# Reading a nanobody interface on a NusA-family protein, one mutation at a time

The surface in question is a patch of strands, with helices and loops at its edges. One strand, running from G135 to P140, offers backbone groups and a mix of greasy and acidic side chains. Beside it lie R94, D97, V99 and Y101. Helix residues F109, I113 and I120 add greasy ground, and D116 and D134 add negative charge.

The target is the probable transcription termination protein NusA from unclassified Halobacteriales, possibly only one domain of it. The binder is a nanobody, which meets its target mainly through three loops: CDR1, CDR2 and CDR3.

Every structure and every binding effect described here is computed; none has been measured.

Target sequence: MIRLSDEARQLIGFIETESGATVRDCLVGDERVVFVVAPGEMADAIGPQGKTVARIEERVNKRVELVEDADDPDIFVANALRPAAVYDVTVRDREGDTVAYAEVNTADFGAAIGRDGQNIQTATELADRHFDIDGIELAPEPESLLDAVTEARASRSSPRARSCANSLGGRSSP

Starting nanobody: QVQLQESGGGLVQAGGSLRLSCAASGNTSGLPNFGWYRQAPGKEREFVAAILPGGPEVYADSVKGRFTISRDNAKNTVYLQMNSLKPEDTAVYYCASLWTKYWGQGTQVTVSS

Computed backbone of the complex, before any changes:
């Protein structure tokens, strides 16, 4: 169960009223606010030409970021790592920790980590809040289709269907 | 259980250099990502640098061009070479693995003018 502060609940109410989108979580930080938006509703939450997000940013004097929710932890982690191109996510237990292994385009490692590490830190916090995932491990994408098949056999990971959607996904903030 | 131990901190004049080390011991087969973080008094802990499987390195903007992260897999050790140090770099420096939840004890770096 996700627990929300009074400030988070107020901000969710504001963005839902302005946009009509359903928002499932809100992280309020010192420099930014992150909303978790119901699947398929990112465009509604962003609003025409980003005006809804811009209004929230004016209200809180902080940057606003959006993450699309998902019921599958693999898809959720891939969404949280946007704009990085994520090819696959495998969640495994290692010595009492639950770890998500994300195969990321090597050119996108910087994007996955984000400026000052903010993207990976947010993704890890959300993965923990929503799925009790203790950490996210970045790995390079397989070099070929055969390498990807070989790794999938070894890991018994989730399907890769969401990787294509994630590489084409829209940005929630500038 | 994995333990992380930082070393190499100390007092240095502005413009000087230090090399920090982070030695990992215990079951290290699952430590593919390492990062360095720092925390100045009264401030939140901030990301400094990371080194990933295959060797890609990522740096915070404030240290880019001055700091270099590297690792020696044979020694299970990660290094942070810090050049052109500034008083703003004064902090306790921590190494961490993304998935162990444990941080090292930290090593103090103090840069004086």
């Amino acid at each position: 169960m996700i627990r929300l502060s009074d400030e988070a609940r107020q901000l969710i109410g504001f963005i839902e009223t302005e946009s009509g989108a359903t928002v499932r979580d809100c992280l309020v930080g010192d420099e930014r606010v992150v909303f978790v938006v119901a699947p398929g509703e990112m465009a509604d939450a962003i609003g025409p030409q980003g005006k809804t997000v811009a209004r929230i940013e004016e209200r809180v004097n902080k940057r606003v970021e959006l993450v699309e929710d998902a019921d599958d932890p693999d898809i959720f982690v891939a969404n949280a790592l946007r704009p990085a191109a994520v090819y696959d996510v495998t969640v495994r237990d290692r010595e009492g920790d639950t770890v998500a292994y994300a195969e990321v385009n090597t050119a996108d490692f910087g994007a996955a980590i984000g400026r000052d590490g903010q993207n990976i830190q947010t993704a890890t916090e959300l993965a923990d809040r929503h799925f009790d995932i203790d950490g996210i491990e970045l790995a390079p994408e397989p070099e070929s289709l055969l390498d990807a098949v070989t790794e999938a056999r070894a890991s018994r990971s989730s399907p890769r269907a969401r990787s294509c959607a994630n590489s084409l996904g829209g940005r929630s903030s500038p | 259980q994995v333990q992380l131990q930082e070393s190499g901190g100390g007092l240095v004049q502005a413009g000087g250099s230090l090399r920090l080390s982070c030695a990992a011991s215990g079951n290290t087969s699952g430590l593919p990502n390492f990062g360095w973080y720092r925390q100045a008094p009264g401030k939140e802990r901030e990301f400094v640098a990371a080194i990933l499987p295959g060797g890609p390195e990522v740096y915070a903007d404030s240290v880019k061009g001055r700091f270099t992260i590297s690792r020696d897999n044979a020694k299970n050790t990660v290094y942070l070479q810090m050049n052109s140090l500034k008083p703003e770099d004064t902090a306790v420096y921590y190494c961490a693995s993304l998935w162990t939840k444990y941080w090292g004890q930290g090593t103090q770096v103090t840069v004086s003018s």

In the starting model, CDR1 residues N27, P32 and N33 meet E95, E137 and L138. In CDR2, L52 and P56 rest against F109, and V58 against I113. In CDR3, K101 sits against D134. Each variant below is compared with the template, the best design so far.

## N to Y at position 33

Grafting N to Y at position 33 onto the template is predicted to loosen its grip on the target, so the template stays. N33 sits in CDR1, where it lies against the target's E137 and its side chain hydrogen-bonds to the backbone of L138. The model finds no reliable placement for Y33. A likely reason is size: the bulky ring may not fit where the small, polar N did.

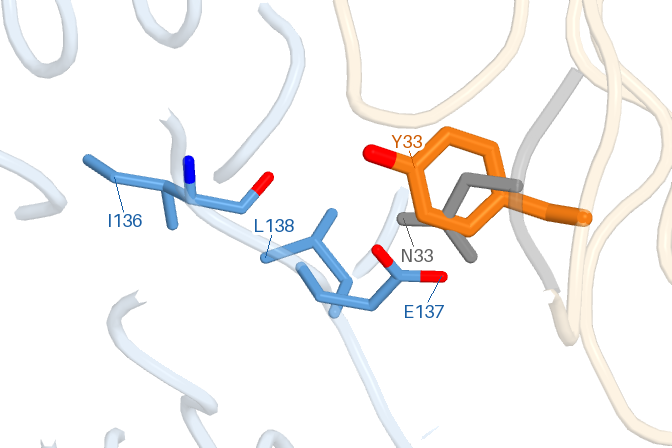
Binder position 33 with the old N in gray and the new Y in orange, near target residues I136, E137 and L138 in blue. Dashes in these pictures mark polar contacts in a single prediction; some don't hold up in repeat predictions, and the text doesn't count them.

## V to N at position 58, with W to P at position 99

With V to N at position 58 and W to P at position 99 introduced together, the predicted affinity of the binder for the target falls. The template is kept. V58, in CDR2, rests against the target's I113, while W99, in CDR3, only grazes G135. Neither new residue is placed with confidence. Replacing W with P removes a large aromatic surface, which may matter, but the pair cannot show which mutation is responsible.

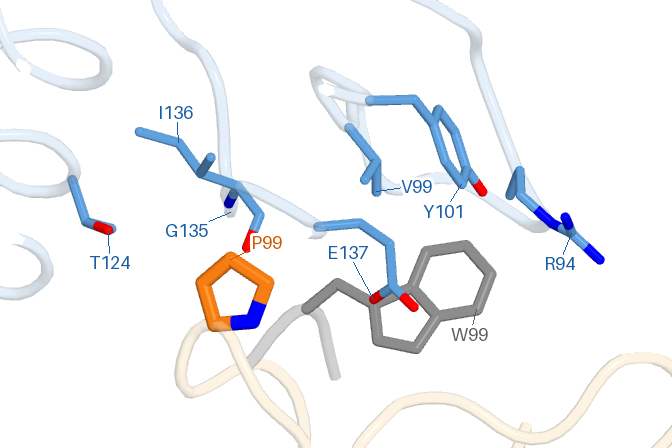
The W to P mutation at binder position 99, laid onto the earlier design's pose, near target residues R94, V99, Y101, T124, G135, I136 and E137.

## L to S at position 98

It is L to S at position 98 whose consequences for binding are reported here: binding is predicted to worsen, and the template stands. L98 is in CDR3 and has no steady contact with the target in this template, so lost contacts cannot explain the result. S98 is not placed reliably either. S is smaller and more polar than L, which may suit this part of the interface less well.

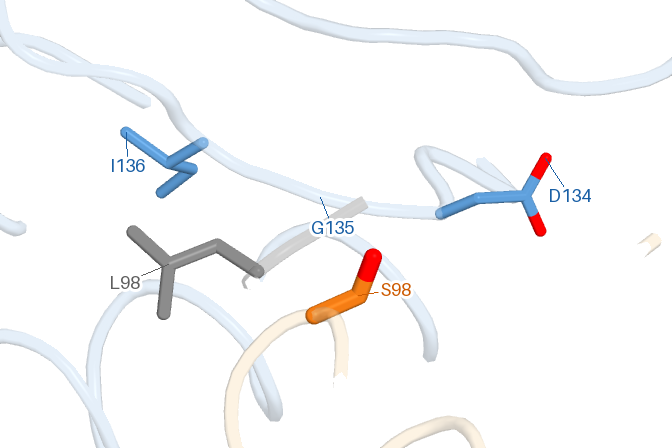
The L to S mutation at binder position 98, near target residues D134, G135 and I136.

## P to K at position 53

The P to K change at position 53 seems to help, according to the prediction, and K53 is carried forward. P53 lies in CDR2 and just brushes the target's P140. K53 makes an equally light contact, now with E137. Attraction between the positive K and the negative E may contribute, but no salt bridge is modelled, and so faint a contact does not fully explain the gain.

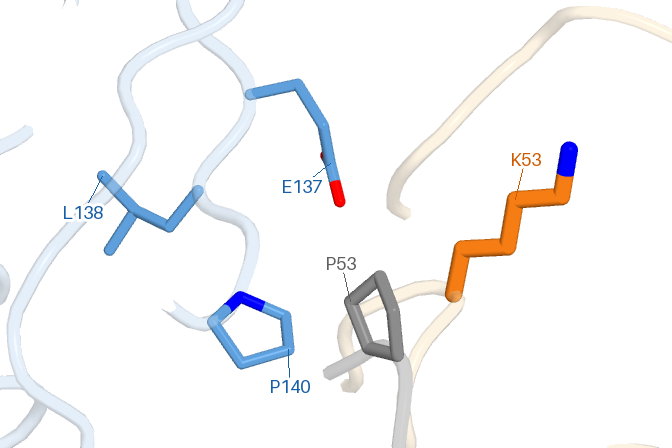
The P to K mutation at binder position 53, near target residues E137, L138 and P140.

## P to Y at position 32

For the P to Y variant at position 32, predicted affinity for the target relative to the template rises, and by a large margin. Y32 joins the template. In CDR1, P32 touches only the target's E137. Y32 reaches Y101, E137 and A139, and its backbone hydrogen-bonds to E137. Nearby, N33 gains a backbone hydrogen bond to E137 and L98 comes to rest on E137, while K101 gives up its packing against D97. The larger aromatic side chain probably helps by covering more of the strand surface.

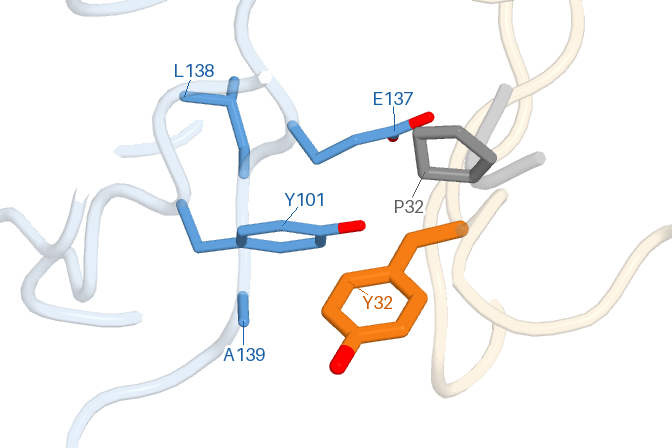
The P to Y mutation at binder position 32, near target residues Y101, E137, L138 and A139.

## L to Q at position 31

Grafting L to Q at position 31 onto the template is predicted to loosen its grip on the target, and the mutation is dropped. L31, in CDR1, lies against the target's R94. Q31 leaves R94 and lightly touches D97 and E137 instead, while neighboring Y32 loses its contact with Y101. Polar Q has less greasy surface to offer than L, which may be why the exchange does not pay.

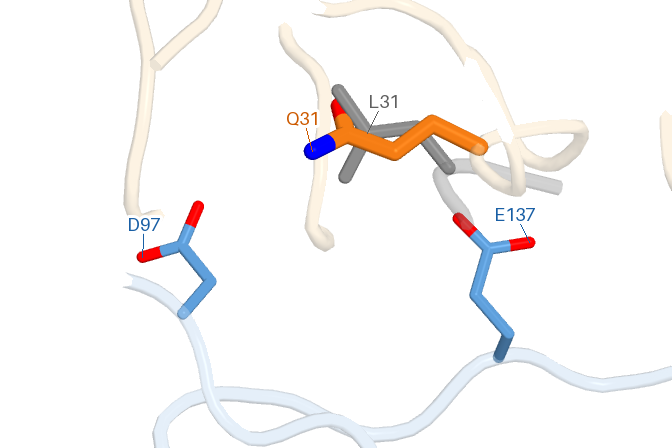
The L to Q mutation at binder position 31, with the old binder laid onto the new pose, near target residues D97 and E137.

## Y to R at position 32

With Y to R at position 32 introduced, the predicted affinity of the binder for the target falls, and Y32 remains in the template. R32 still reaches the target's Y101 and E137 and keeps the backbone hydrogen bond to E137, but it loses A139. Its positive charge might seem suited to E137, yet no salt bridge appears. The aromatic ring of Y is probably the better cover for this mixed surface.

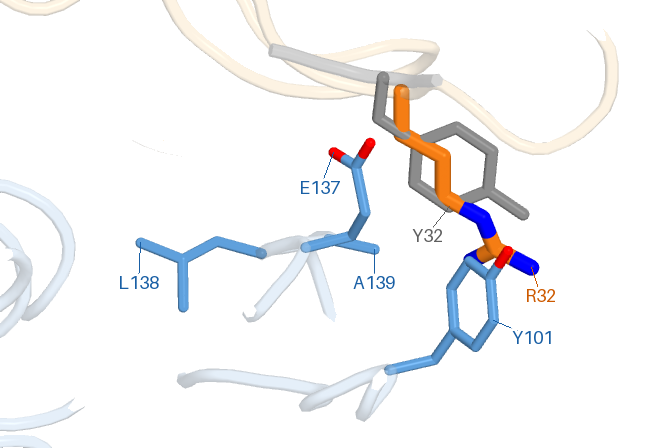
The Y to R mutation at binder position 32, near target residues Y101, E137, L138 and A139.

## K to G at position 101

It is K to G at position 101 whose consequences for binding are reported here: binding is predicted to worsen greatly, so K101 stays. In the template, this CDR3 residue forms salt bridges with the target's D97 and D134. G has no side chain with which to replace them, and the model finds no dependable pose. Losing the positive charge between two acidic residues is the likely cause.

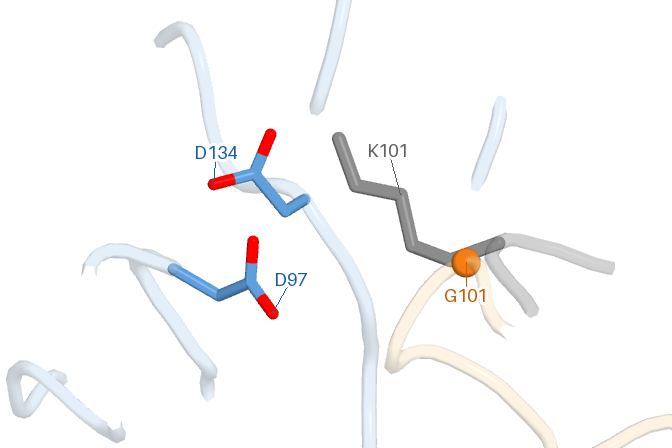
The K to G mutation at binder position 101, laid onto the earlier design's pose, near target residues D97 and D134.

## L to T at position 31, with N to K at position 33

The combined change, L to T at position 31 and N to K at position 33, seems to hurt, with a large predicted loss. The template is unchanged. L31 covers the target's R94, while N33 hydrogen-bonds through its backbone to E137 and through its side chain to the backbone of L138. Neither replacement is placed confidently. T offers less greasy surface than L, and K swaps a compact polar group for a long charged one. Either could be at fault.

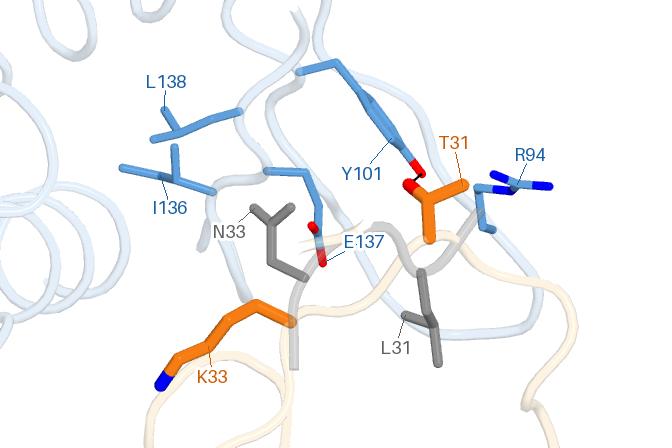
The L to T and N to K mutations at binder positions 31 and 33, near target residues R94, Y101, I136, E137 and L138.

## S to T at position 29, with K to W at position 101

For the variant with S to T at position 29 and K to W at position 101, predicted affinity for the target relative to the template falls sharply. Neither mutation is kept. In CDR1, S29 makes a backbone hydrogen bond to the target's R94; in CDR3, K101 bridges D97 and D134. No trustworthy contacts emerge for T29 or W101. W is large but uncharged, so it cannot restore the salt bridges, a probable contributor even though the two mutations are not separated.

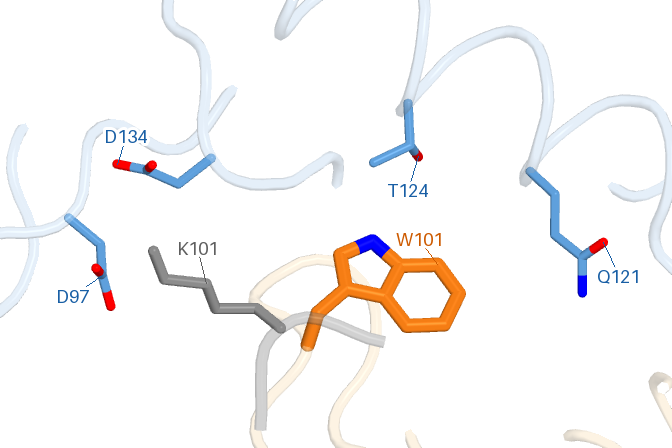
The K to W mutation at binder position 101, laid onto the earlier design's pose, near target residues D97, Q121, T124 and D134.

## W to R at position 99

Grafting W to R at position 99 onto the template is predicted to loosen its grip on the target severely, and W99 stays. In the current template, this CDR3 residue rests against the target's I113 and I120, and its side chain hydrogen-bonds to the backbone of I136. R99 has no reliable placement. A charged side chain is probably a poor substitute for a broad aromatic one among isoleucines.

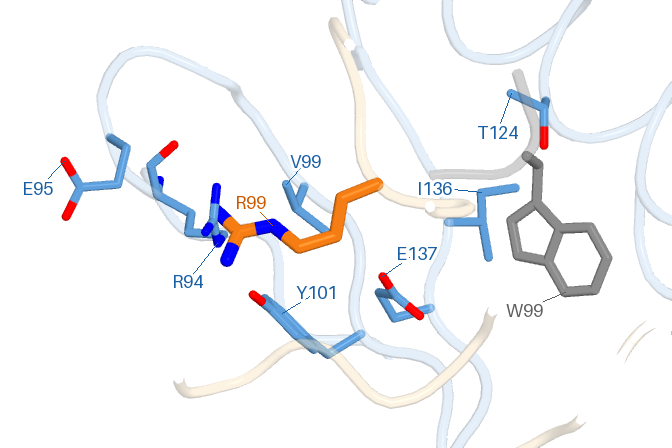
The W to R mutation at binder position 99, laid onto the earlier design's pose, near target residues R94, E95, V99, Y101, T124, I136 and E137.

## L to G at position 98

With L to G at position 98 introduced, the predicted affinity of the binder for the target falls, and the template keeps L98. Here L98 lies against the target's V99, G135 and E137. G98 has only light contact with I136 and E137. Elsewhere, L52 loses I113 and W99 loses its hydrogen bond to the backbone of I136. Removing the greasy side chain probably leaves this stretch poorly filled.

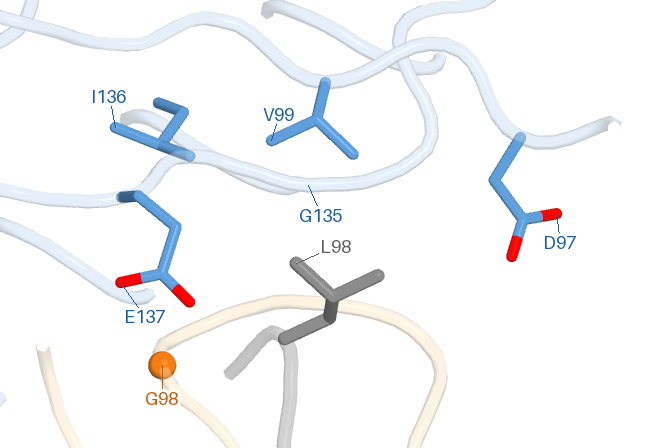
The L to G mutation at binder position 98, near target residues D97, V99, G135, I136 and E137.

## T to S at position 28, with P to G at position 56

It is the pairing of T to S at position 28 with P to G at position 56 whose consequences for binding are reported here: binding is predicted to worsen greatly. The template is retained. T28 merely grazes the target's R94, and S28 is much the same, touching E95 as well. In CDR2, P56 covers F109, whereas G56 has no lasting contact. The whole pose also shifts, and N27, S29 and G30 lose backbone hydrogen bonds to R94 and Y101. Loss of the P side chain against F109 may contribute, but the pair leaves the cause open.

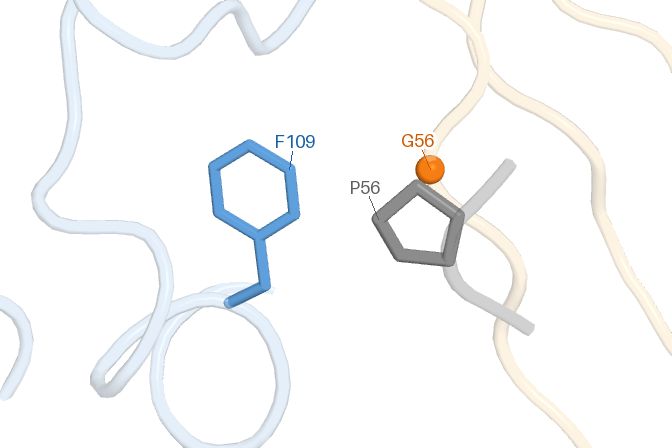
The P to G mutation at binder position 56, near target residue F109.

## V to N at position 58, with L to M at position 98

The double change, V to N at position 58 and L to M at position 98, seems to help, by prediction, and both mutations enter the template. N58 keeps the contact with the target's I113. M98 still covers V99, G135 and E137, and its backbone gains a hydrogen bond to E137. M is greasy like L, which may be why the packing survives. How much each mutation contributes is unknown.

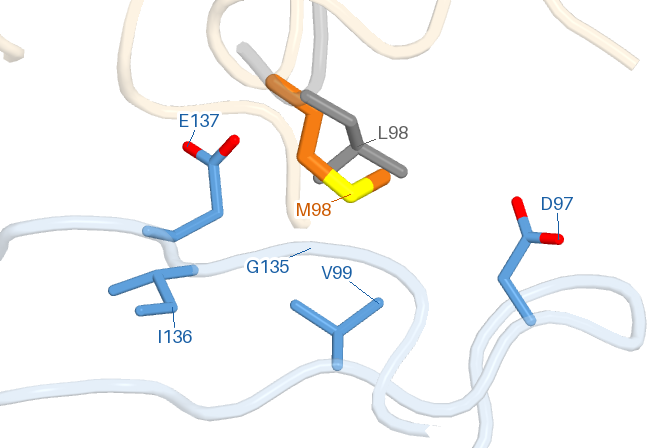
The L to M mutation at binder position 98, near target residues D97, V99, G135, I136 and E137.

## Y to R at position 102

For the Y to R variant at position 102, predicted affinity for the target relative to the template falls, so Y102 stays. This CDR3 residue hydrogen-bonds to the target's D97, and R102 replaces that with a salt bridge. K101 also gains a salt bridge, to D128, and Y32 gains packing against E137. Against this, N27 loses its packing on E95, G30 its backbone hydrogen bond to Y101, and L31 its hold on R94. The added charge pairing apparently does not make up for the weakened CDR1 contacts.

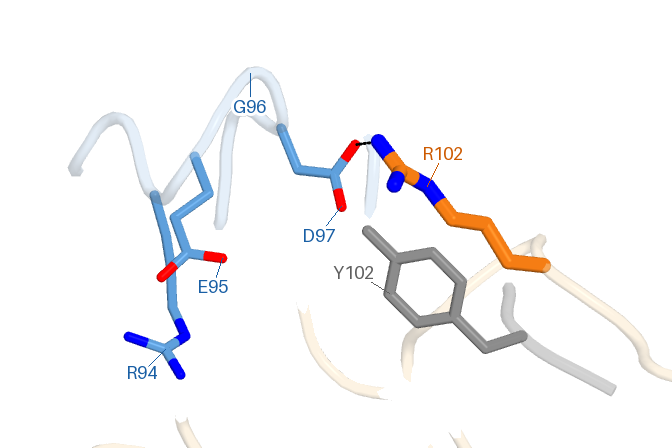
The Y to R mutation at binder position 102, near target residues R94, E95, G96 and D97.

## The best design

The overall best carries four mutations: P to Y at 32, P to K at 53, V to N at 58 and L to M at 98. It is predicted to bind far better than the starting nanobody, though confidence in its modelled interface is only moderate.

Best design: QVQLQESGGGLVQAGGSLRLSCAASGNTSGLYNFGWYRQAPGKEREFVAAILKGGPENYADSVKGRFTISRDNAKNTVYLQMNSLKPEDTAVYYCASMWTKYWGQGTQVTVSS

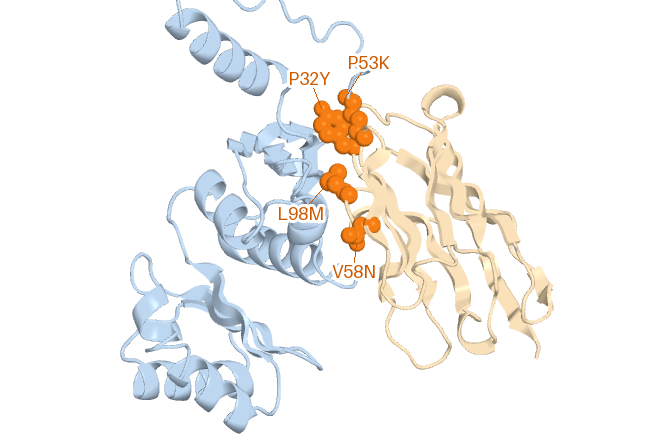
The whole final complex, with the target in pale blue, the binder in pale orange, and the side chains that differ from the start as orange spheres.

## What this target wants from a binder

The predictions favor a CDR1 that lies along the target's strands. Position 32 wants an aromatic side chain: Y does better than either P or R. Position 31 favors greasy L over R94, since Q does worse and T fails alongside another mutation. Position 33 favors compact, polar N; Y does worse, and K fails in a pair.

In CDR3, position 98 wants a greasy side chain. S and G both do worse than L, while M does well alongside N58. Position 99 favors broad, aromatic W, with R strongly disfavored and P worse in a pair. Position 101 wants a positive charge facing D97 and D134: G is far worse, as is W in a pair. Position 102 favors Y, showing that more charge near D97 is not automatically better.

CDR2 lessons are softer. P56 appears useful against F109, N58 is acceptable at least beside M98, and K53 helps for reasons the contacts only partly show.

What to avoid, on these predictions, is stripping greasy cover from the strands and helices, removing the charge at 101, or crowding position 33.